Sequence variants of a minibinder against a Stappia DUF930 protein

The target was a DUF930 domain-containing protein from Stappia: MSVPPPSPSGKATDRLTQAPSRQREMVEARTLYTSRLRDTALGRASLADLALADPEEQIFQLCTYEAVEQLRREHPDRRFDYAIAEAREEATLSGLALEAKGAAIQGRDRWYDLSFRCEVASDLMAVTAFSYLLGAEITRPERDDLDLPTGGPVH

The starting design was a 69-residue minibinder: MKKIDENMSKREKRKVAYIESIKILKEIVKIPVLSAIELVKEFIKKWKENKSLKFFIPLFIFFYAEDLE

Predicted complex (target, then binder):
């Protein structure tokens, strides 16, 4: 199944004149990509390896993977390729729901603030709900202070 | 390469693991073009050399292998 971005998306630009950016609504995912991992041999091998980790780490990795897939498809020009859930602050895990208000995502050798909420299936094999808010670019002094690596894989 | 210390909080350990995995990926992609299988093998090799990260294999390495094919 191909996934057009569902575009709730009024991307933030449609609403910048109406409200401060911190009042914008999170983008709600309509298609979830971790559920498709089982459809390929590489994805099934990845899930088997992940199942060896403890449940909290399984949730963090599934949610982080889902975040990158969502944002790279919604913002293809930025070539997002990495995300870190706890770049600025601890994420909150309540049962199977992970809320990461201090996440960061990298693309084209730049890092951006990211906030996301992510819920995982009880079998720990897929994300069942995902929403995010993409923030501003993290400045170079902040990037250094947060120990975020520079330079990335091929863009 | 930063090592995970037993005195670190859970958040600190996770952040170090993710940052170190990114650093390893950056080193691997500097090697001339590899197939996805070879990239995964090289990442696992480098990951095992870092004993602090021995039991953590990031799911997203397979994602990058897919993009390179």
């Amino acid at each position: 199944m191909s996934v057009p971005p569902p575009s709730p998306s009024g991307k933030a630009t449609d609403r910048l004149t109406q409200a401060p950016s911190r009042q914008r609504e999170m983008v709600e995912a309509r298609t979830l990509y971790t559920s498709r991992l089982r459809d390929t041999a590489l994805g099934r091998a990845s899930l088997a390896d992940l199942a060896l980790a403890d449940p909290e780490e399984q949730i963090f990795q599934l949610c982080t993977y889902e975040a990158v897939e969502q944002l790279r498809r919604e913002h293809p020009d930025r070539r997002f390729d990495y995300a870190i859930a706890e770049a600025r602050e601890e994420a909150t895990l309540s049962g199977l729901a992970l809320e990461a208000k201090g996440a960061a995502i990298q693309g084209r050798d730049r890092w951006y603030d990211l906030s996301f909420r992510c819920e995982v299936a009880s079998d720990l094999m897929a994300v069942t709900a995902f929403s995010y808010l993409l923030g501003a670019e993290i400045t170079r002094p902040e990037r250094d202070d947060l120990d975020l690596p520079t330079g990335g894989p091929v863009h | 390469m930063k090592k995970i210390d037993e005195n670190m909080s859970k958040r600190e350990k996770r952040k170090v693991a993710y940052i170190e995995s990114i650093k390893i990926l950056k080193e691997i992609v500097k090697i001339p073009v590899l197939s996805a299988i070879e990239l995964v093998k090289e990442f696992i090799k480098k990951w095992k050399e870092n004993k602090s990260l021995k039991f953590f294999i990031p799911l997203f390495i397979f994602f990058y292998a897919e993009d390179l094919e």

All structures and effects on binding described here were computed predictions, not measurements.

The first mutant combined I37V, F56Y and A65L, and predicted binding was essentially unchanged. In a binder loop, Tyr56 lay against the target's Glu57 as phenylalanine had, adding a backbone hydrogen bond to target Gln61. Neither Val37 nor Leu65 of the binder made a lasting contact. The starting design remained the running best.

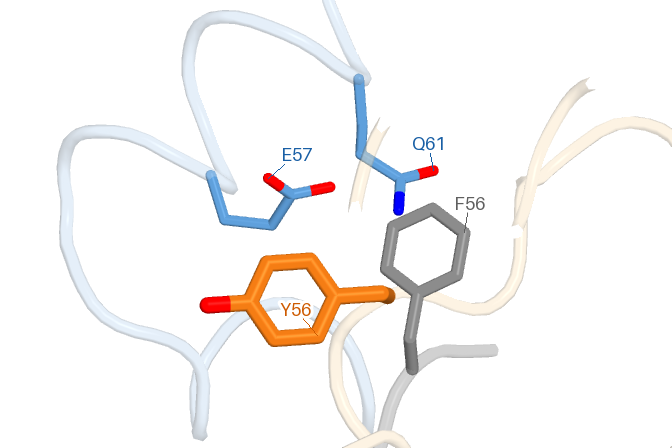
F56Y beside target Glu57 and Gln61, with the old side chain in gray, the new one in orange and target residues in blue. Each close-up shows one of several predicted models, with close polar atoms joined by dashes; only those that persist from model to model count as bonds in the text.

F63D, in the binder's third helix, gave a predicted gain. Phe63 had rested on the target's Tyr65, Val68 and Glu69. The aspartate still touched Tyr65, hydrogen-bonded to it and formed a salt bridge with target Arg72. These polar interactions apparently outweighed the cost of placing a negative charge near Glu69. This mutant became the running best.

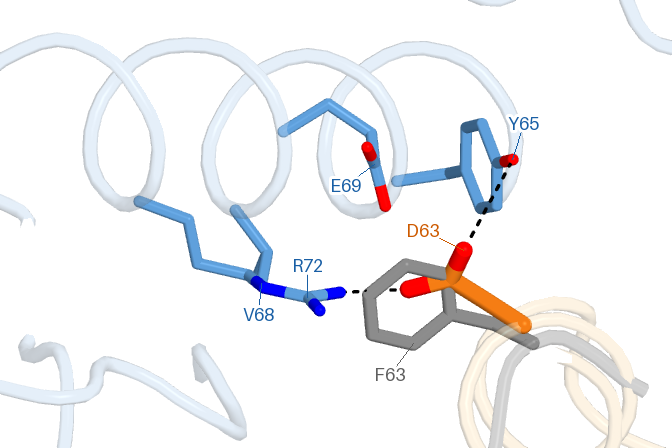
F63D with target Tyr65, Val68, Glu69 and Arg72.

With F60W and F62L, also in the third helix, predicted binding was weaker. Trp60 still met the target's Tyr82, and Leu62 still met its Leu42 and Ser46. Elsewhere, binder Lys23 came away from target Pro149, and binder Glu66 from Leu42. The new shapes may have fitted the same partners less well, though neither was tested alone. Both were dropped.

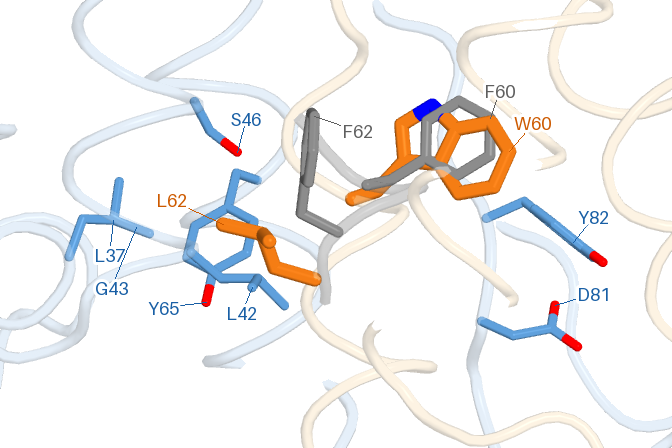
F60W and F62L with target residues including Leu42, Ser46 and Tyr82.

A mutant carrying V40Y, F62I and D63F was predicted to bind better. In the second helix, Val40 had made no stable contact, whereas the longer tyrosine reached the target's Leu42 and Ser46 and hydrogen-bonded to its Asp49. Ile62 sat against target Leu42 and Tyr65, and the restored Phe63 traded the aspartate's polar bonds for packing on target Tyr65, Val68, Glu69 and Arg72. The new reach of Tyr40 is a plausible source of the gain, but it was not isolated. The running best now differed from the start by V40Y and F62I.

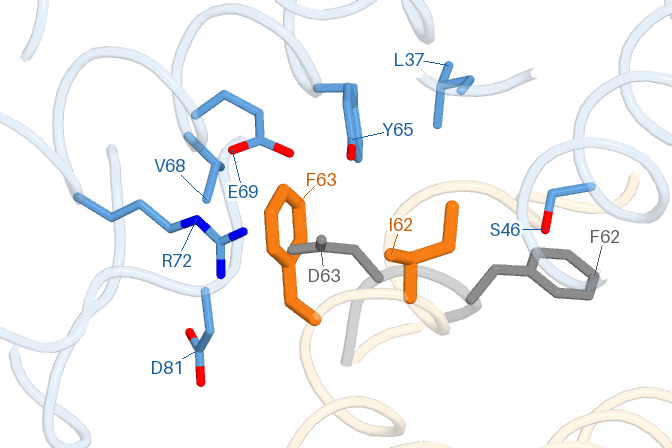
D63F and F62I with target residues including Ser46, Tyr65, Val68 and Arg72.

Y18F, Y64F and E66D together brought a predicted loss. The binder's Tyr18, in the first helix, had hydrogen-bonded to target Glu57, and its Tyr64, in the third, to target Asp81. Phenylalanine lacks the hydroxyl, and both bonds disappeared: Phe18 still touched the target, but Phe64 had no regular partner. Asp66 paired with target Arg73 instead of Arg72 and sat near the like-charged Glu69. The missing hydroxyls may account for part of the loss, and the running best stayed as it was.

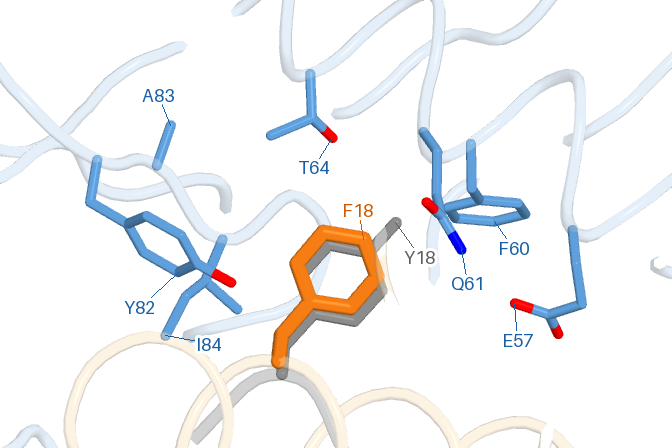
Y18F with target residues including Glu57, Gln61, Thr64 and Tyr82.

K2Y, R14V and K26H made predicted binding far weaker. The binder could not be placed reliably on the target, so only the old contacts offer clues. In the first helix, Arg14 had formed salt bridges with target Glu56, Glu57 and Glu86, and Lys26 had hydrogen-bonded to the backbone of target Gly151. Binder Lys2 had only grazed the target. Taking a positive charge out of that acidic cluster is a likely contributor. None of the substitutions was kept.

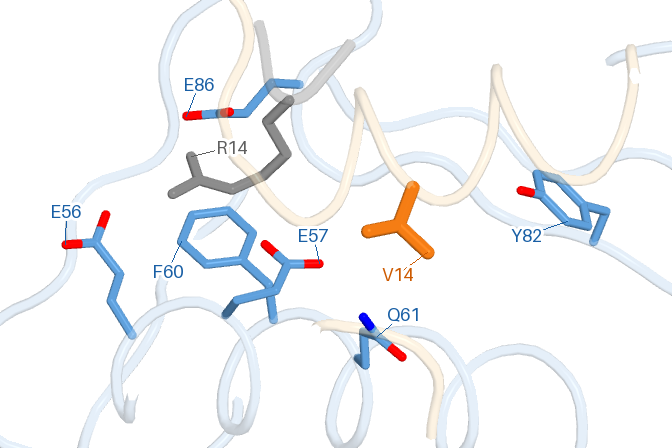
R14V, laid onto the earlier design's pose, with target residues including Glu56, Glu57 and Glu86.

The pair K26M and F63R led to a large predicted loss, again with no trustworthy binding pose, and was discarded. A methionine side chain cannot donate the hydrogen bond that Lys26 had made to target Gly151. Arginine at binder position 63 would replace a well-packed ring and bring a positive charge close to target Arg72. Either could have done the damage.

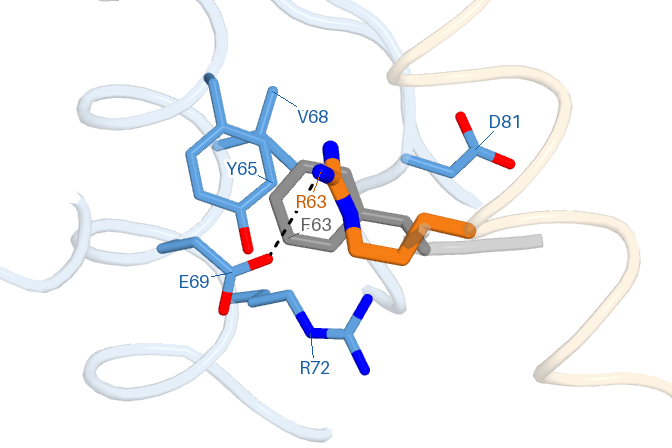
F63R with target Tyr65, Val68, Glu69, Arg72 and Asp81.

With F60Y and I62L, the design was predicted to bind far worse. Binder Phe60 had lain against target Thr64, Val68 and Tyr82. Of these, tyrosine kept only Tyr82, while bonding to the backbone of target Ala83. Leu62 had the same partners as isoleucine, but binder Tyr64 lost its hold on target Asp81. A hydroxyl in a largely nonpolar spot may have shifted the third helix, although I62L could share the blame. The running best was retained.

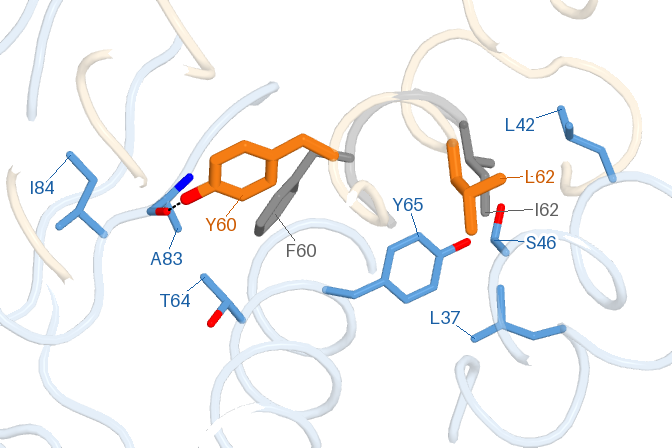
F60Y and I62L with target residues including Leu42, Thr64, Tyr65 and Ala83.

F55H with L59S weakened predicted binding. From the third helix, Leu59 had nestled among the target's Ser46, Leu50, Gln61, Leu62 and Tyr65. The small, polar serine was left with just a backbone hydrogen bond to Gln61. Since the binder's loop residue Phe55 had scarcely met the target, emptying the leucine's pocket seems the likelier cause. Neither substitution went forward.

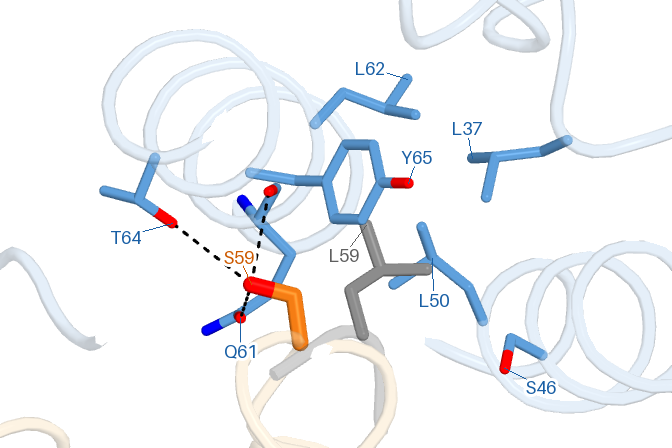
L59S with target residues including Ser46, Leu50, Gln61, Leu62 and Tyr65.

The single loop substitution I57E produced a predicted loss and was set aside. Ile57 had only brushed target Gln61. The glutamate made a backbone hydrogen bond to that residue, but it also pressed against target Asp49, and repulsion between the carboxylates probably counted against it. The binder's Tyr18 and Phe60 also stopped packing against target Tyr82.

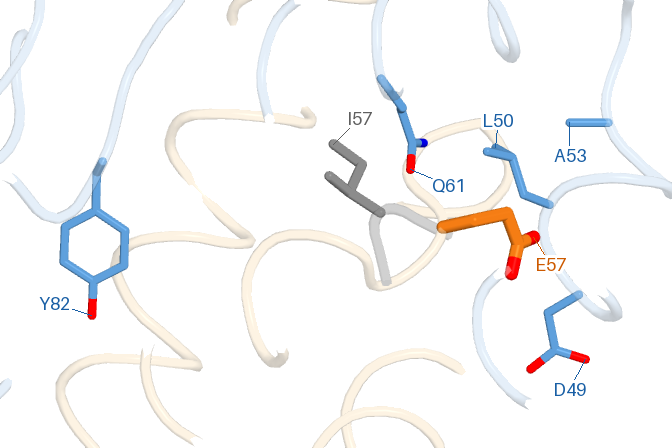
I57E with target residues including Asp49 and Gln61.

For K23M, K26Y and F63L, the prediction was weaker binding. The contacts do not readily explain this. Leu63 kept the ring's partners, target Tyr65, Val68, Glu69 and Arg72. Tyr26 lay along the target loop from Gly151 to Pro153, bonding to the backbone of Gly152 instead of Gly151, and Met23 made only glancing contact with target Pro149. The running best did not change.

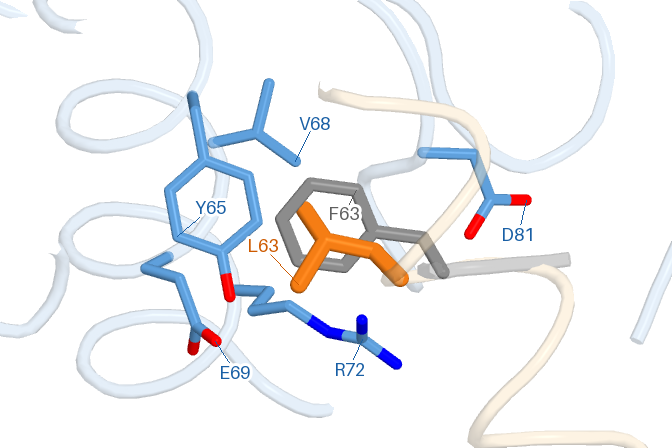
F63L with target Tyr65, Val68, Glu69, Arg72 and Asp81.

A mutant with R14L, S21M and D67S was predicted to bind worse. Leu14 gave up the salt bridges to target Glu56, Glu57 and Glu86 and hardly reached the target at all. Met21 leaned on target Tyr82 where serine had made a hydrogen bond, and binder position 67 had no consistent partner before or after. As with R14V, the result suggests that the acidic cluster needs a positive partner. The mutant was not kept.

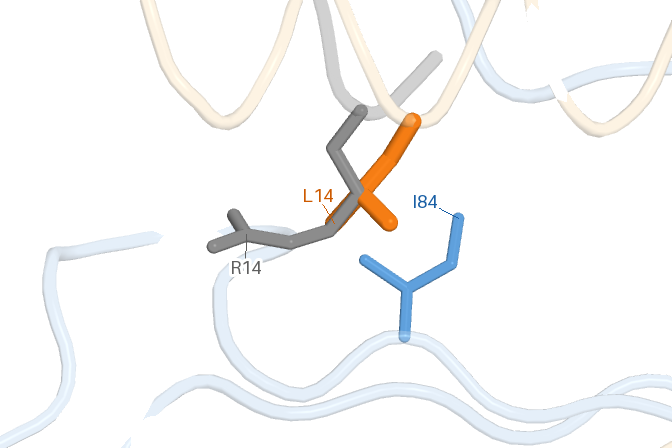
R14L near target Ile84, with the old binder laid onto the new pose.

I19E and V33G strengthened predicted binding. In the first helix, Ile19 had rested on target Pro149, while the glutamate hydrogen-bonded to both the backbone and the side chain of target Thr150. Nearby, binder Lys15 gained a salt bridge with target Asp147. Position 33, in a binder loop, had no persistent contact in either form, so Glu19 is the more obvious explanation, though glycine could have helped by loosening that loop. Both substitutions entered the running best.

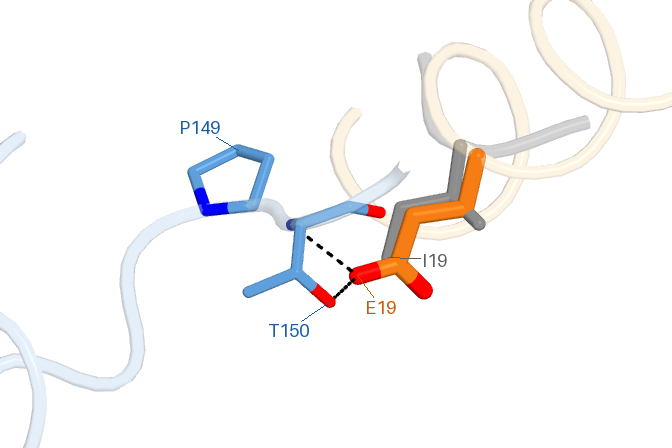
I19E with target Pro149 and Thr150, with the old binder laid onto the new pose.

Combining K10Y, K26V and F63Y caused a large predicted loss. In the first helix, Tyr10 hydrogen-bonded to target Asp54 but forfeited the lysine's salt bridge with target Glu56, and the short Val26 no longer reached target Gly151 or Val154. Binder Glu19 also lost its bonds to target Thr150. Tyr63 kept the ring's packing and added hydrogen bonds to the target backbone, which hints that the trouble lay in the first helix. All three were dropped.

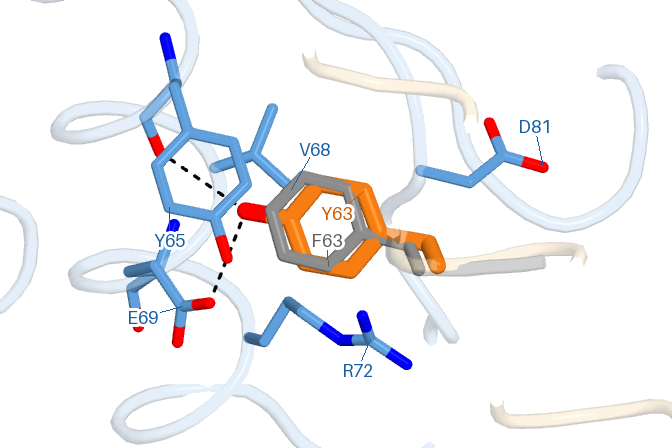
F63Y with target Tyr65, Val68, Glu69, Arg72 and Asp81.

After K10N, K26I and Y64W, predicted binding was weaker. The neutral Asn10 could not form a salt bridge with target Glu56, Ile26 lost touch with the target loop, and binder Glu19 again parted from target Thr150. Trp64 stayed against target Asp81 and bonded to its backbone. The lost lysine contacts may again have mattered, though their effect cannot be separated from the tryptophan's. The running best stood.

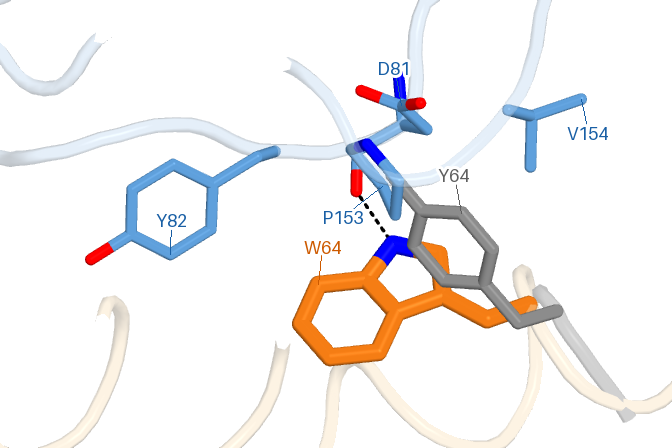
Y64W with target Asp81, Tyr82, Pro153 and Val154.

K15S and L25P, both in the first helix, left predicted binding far weaker. Lys15 had lain along target Asp147 and Pro149, forming a salt bridge with the aspartate, and serine kept none of this. Pro25 touched target Pro153 where leucine had touched Val154, but proline lacks the backbone NH that a helix relies on and may have distorted it. The bonds from binder Glu19 to target Thr150 vanished too. Neither substitution was adopted.

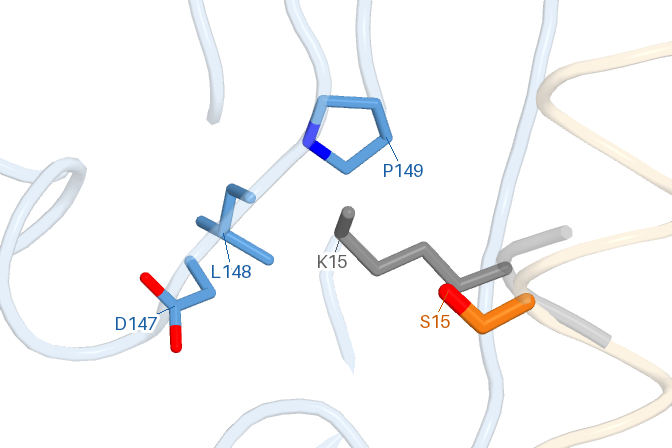
K15S with target Asp147, Leu148 and Pro149.

The best design overall carried I19E, V33G, V40Y and F62I, and was predicted to bind far better than the start: MKKIDENMSKREKRKVAYEESIKILKEIVKIPGLSAIELYKEFIKKWKENKSLKFFIPLFIIFYAEDLE

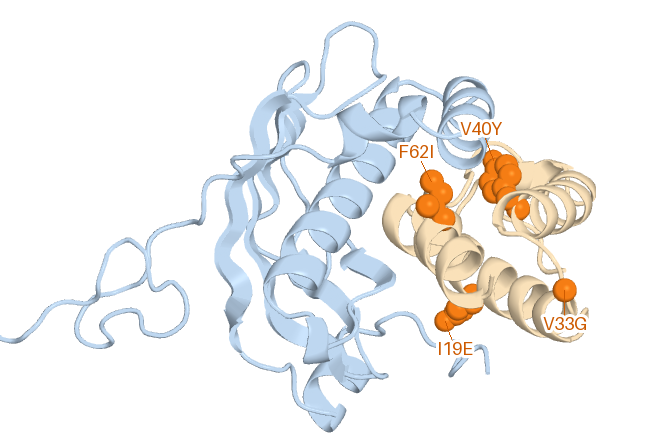
The whole final complex, with the target in pale blue, the binder in pale orange and the side chains that differ from the start as orange spheres.

On the binder's first helix, the predictions favored charged and hydrogen-bonding side chains. Lys10 and Arg14 faced the target's acidic cluster of Glu56, Glu57 and Glu86, Lys15 paired with target Asp147, and Glu19 and Lys26 held the target loop at Thr150 and Gly151. Every mutant that replaced one of these positive residues was predicted to bind worse, although each carried other substitutions as well.

On the third helix, they favored hydrophobic side chains, with Leu59, Phe60 and Ile62 covering the target surface around Leu42, Leu62, Tyr65 and Tyr82. Binder position 63 accepted either a packing phenylalanine or an aspartate paired with target Arg72, and aspartate did better in the only direct comparison. Tyrosines at binder positions 18, 40 and 64 combined packing with hydrogen bonds, in the final model to target Gln106, Asp49 and Asp81 respectively.

The clearest thing to avoid was an acid at binder position 57, next to target Asp49. On the less direct evidence of combined substitutions, the predictions also disfavored a small polar residue at binder position 59, a larger or more polar ring at 60 together with leucine at 62, arginine at 63, removing the hydroxyls at 18 and 64, and proline within the first helix.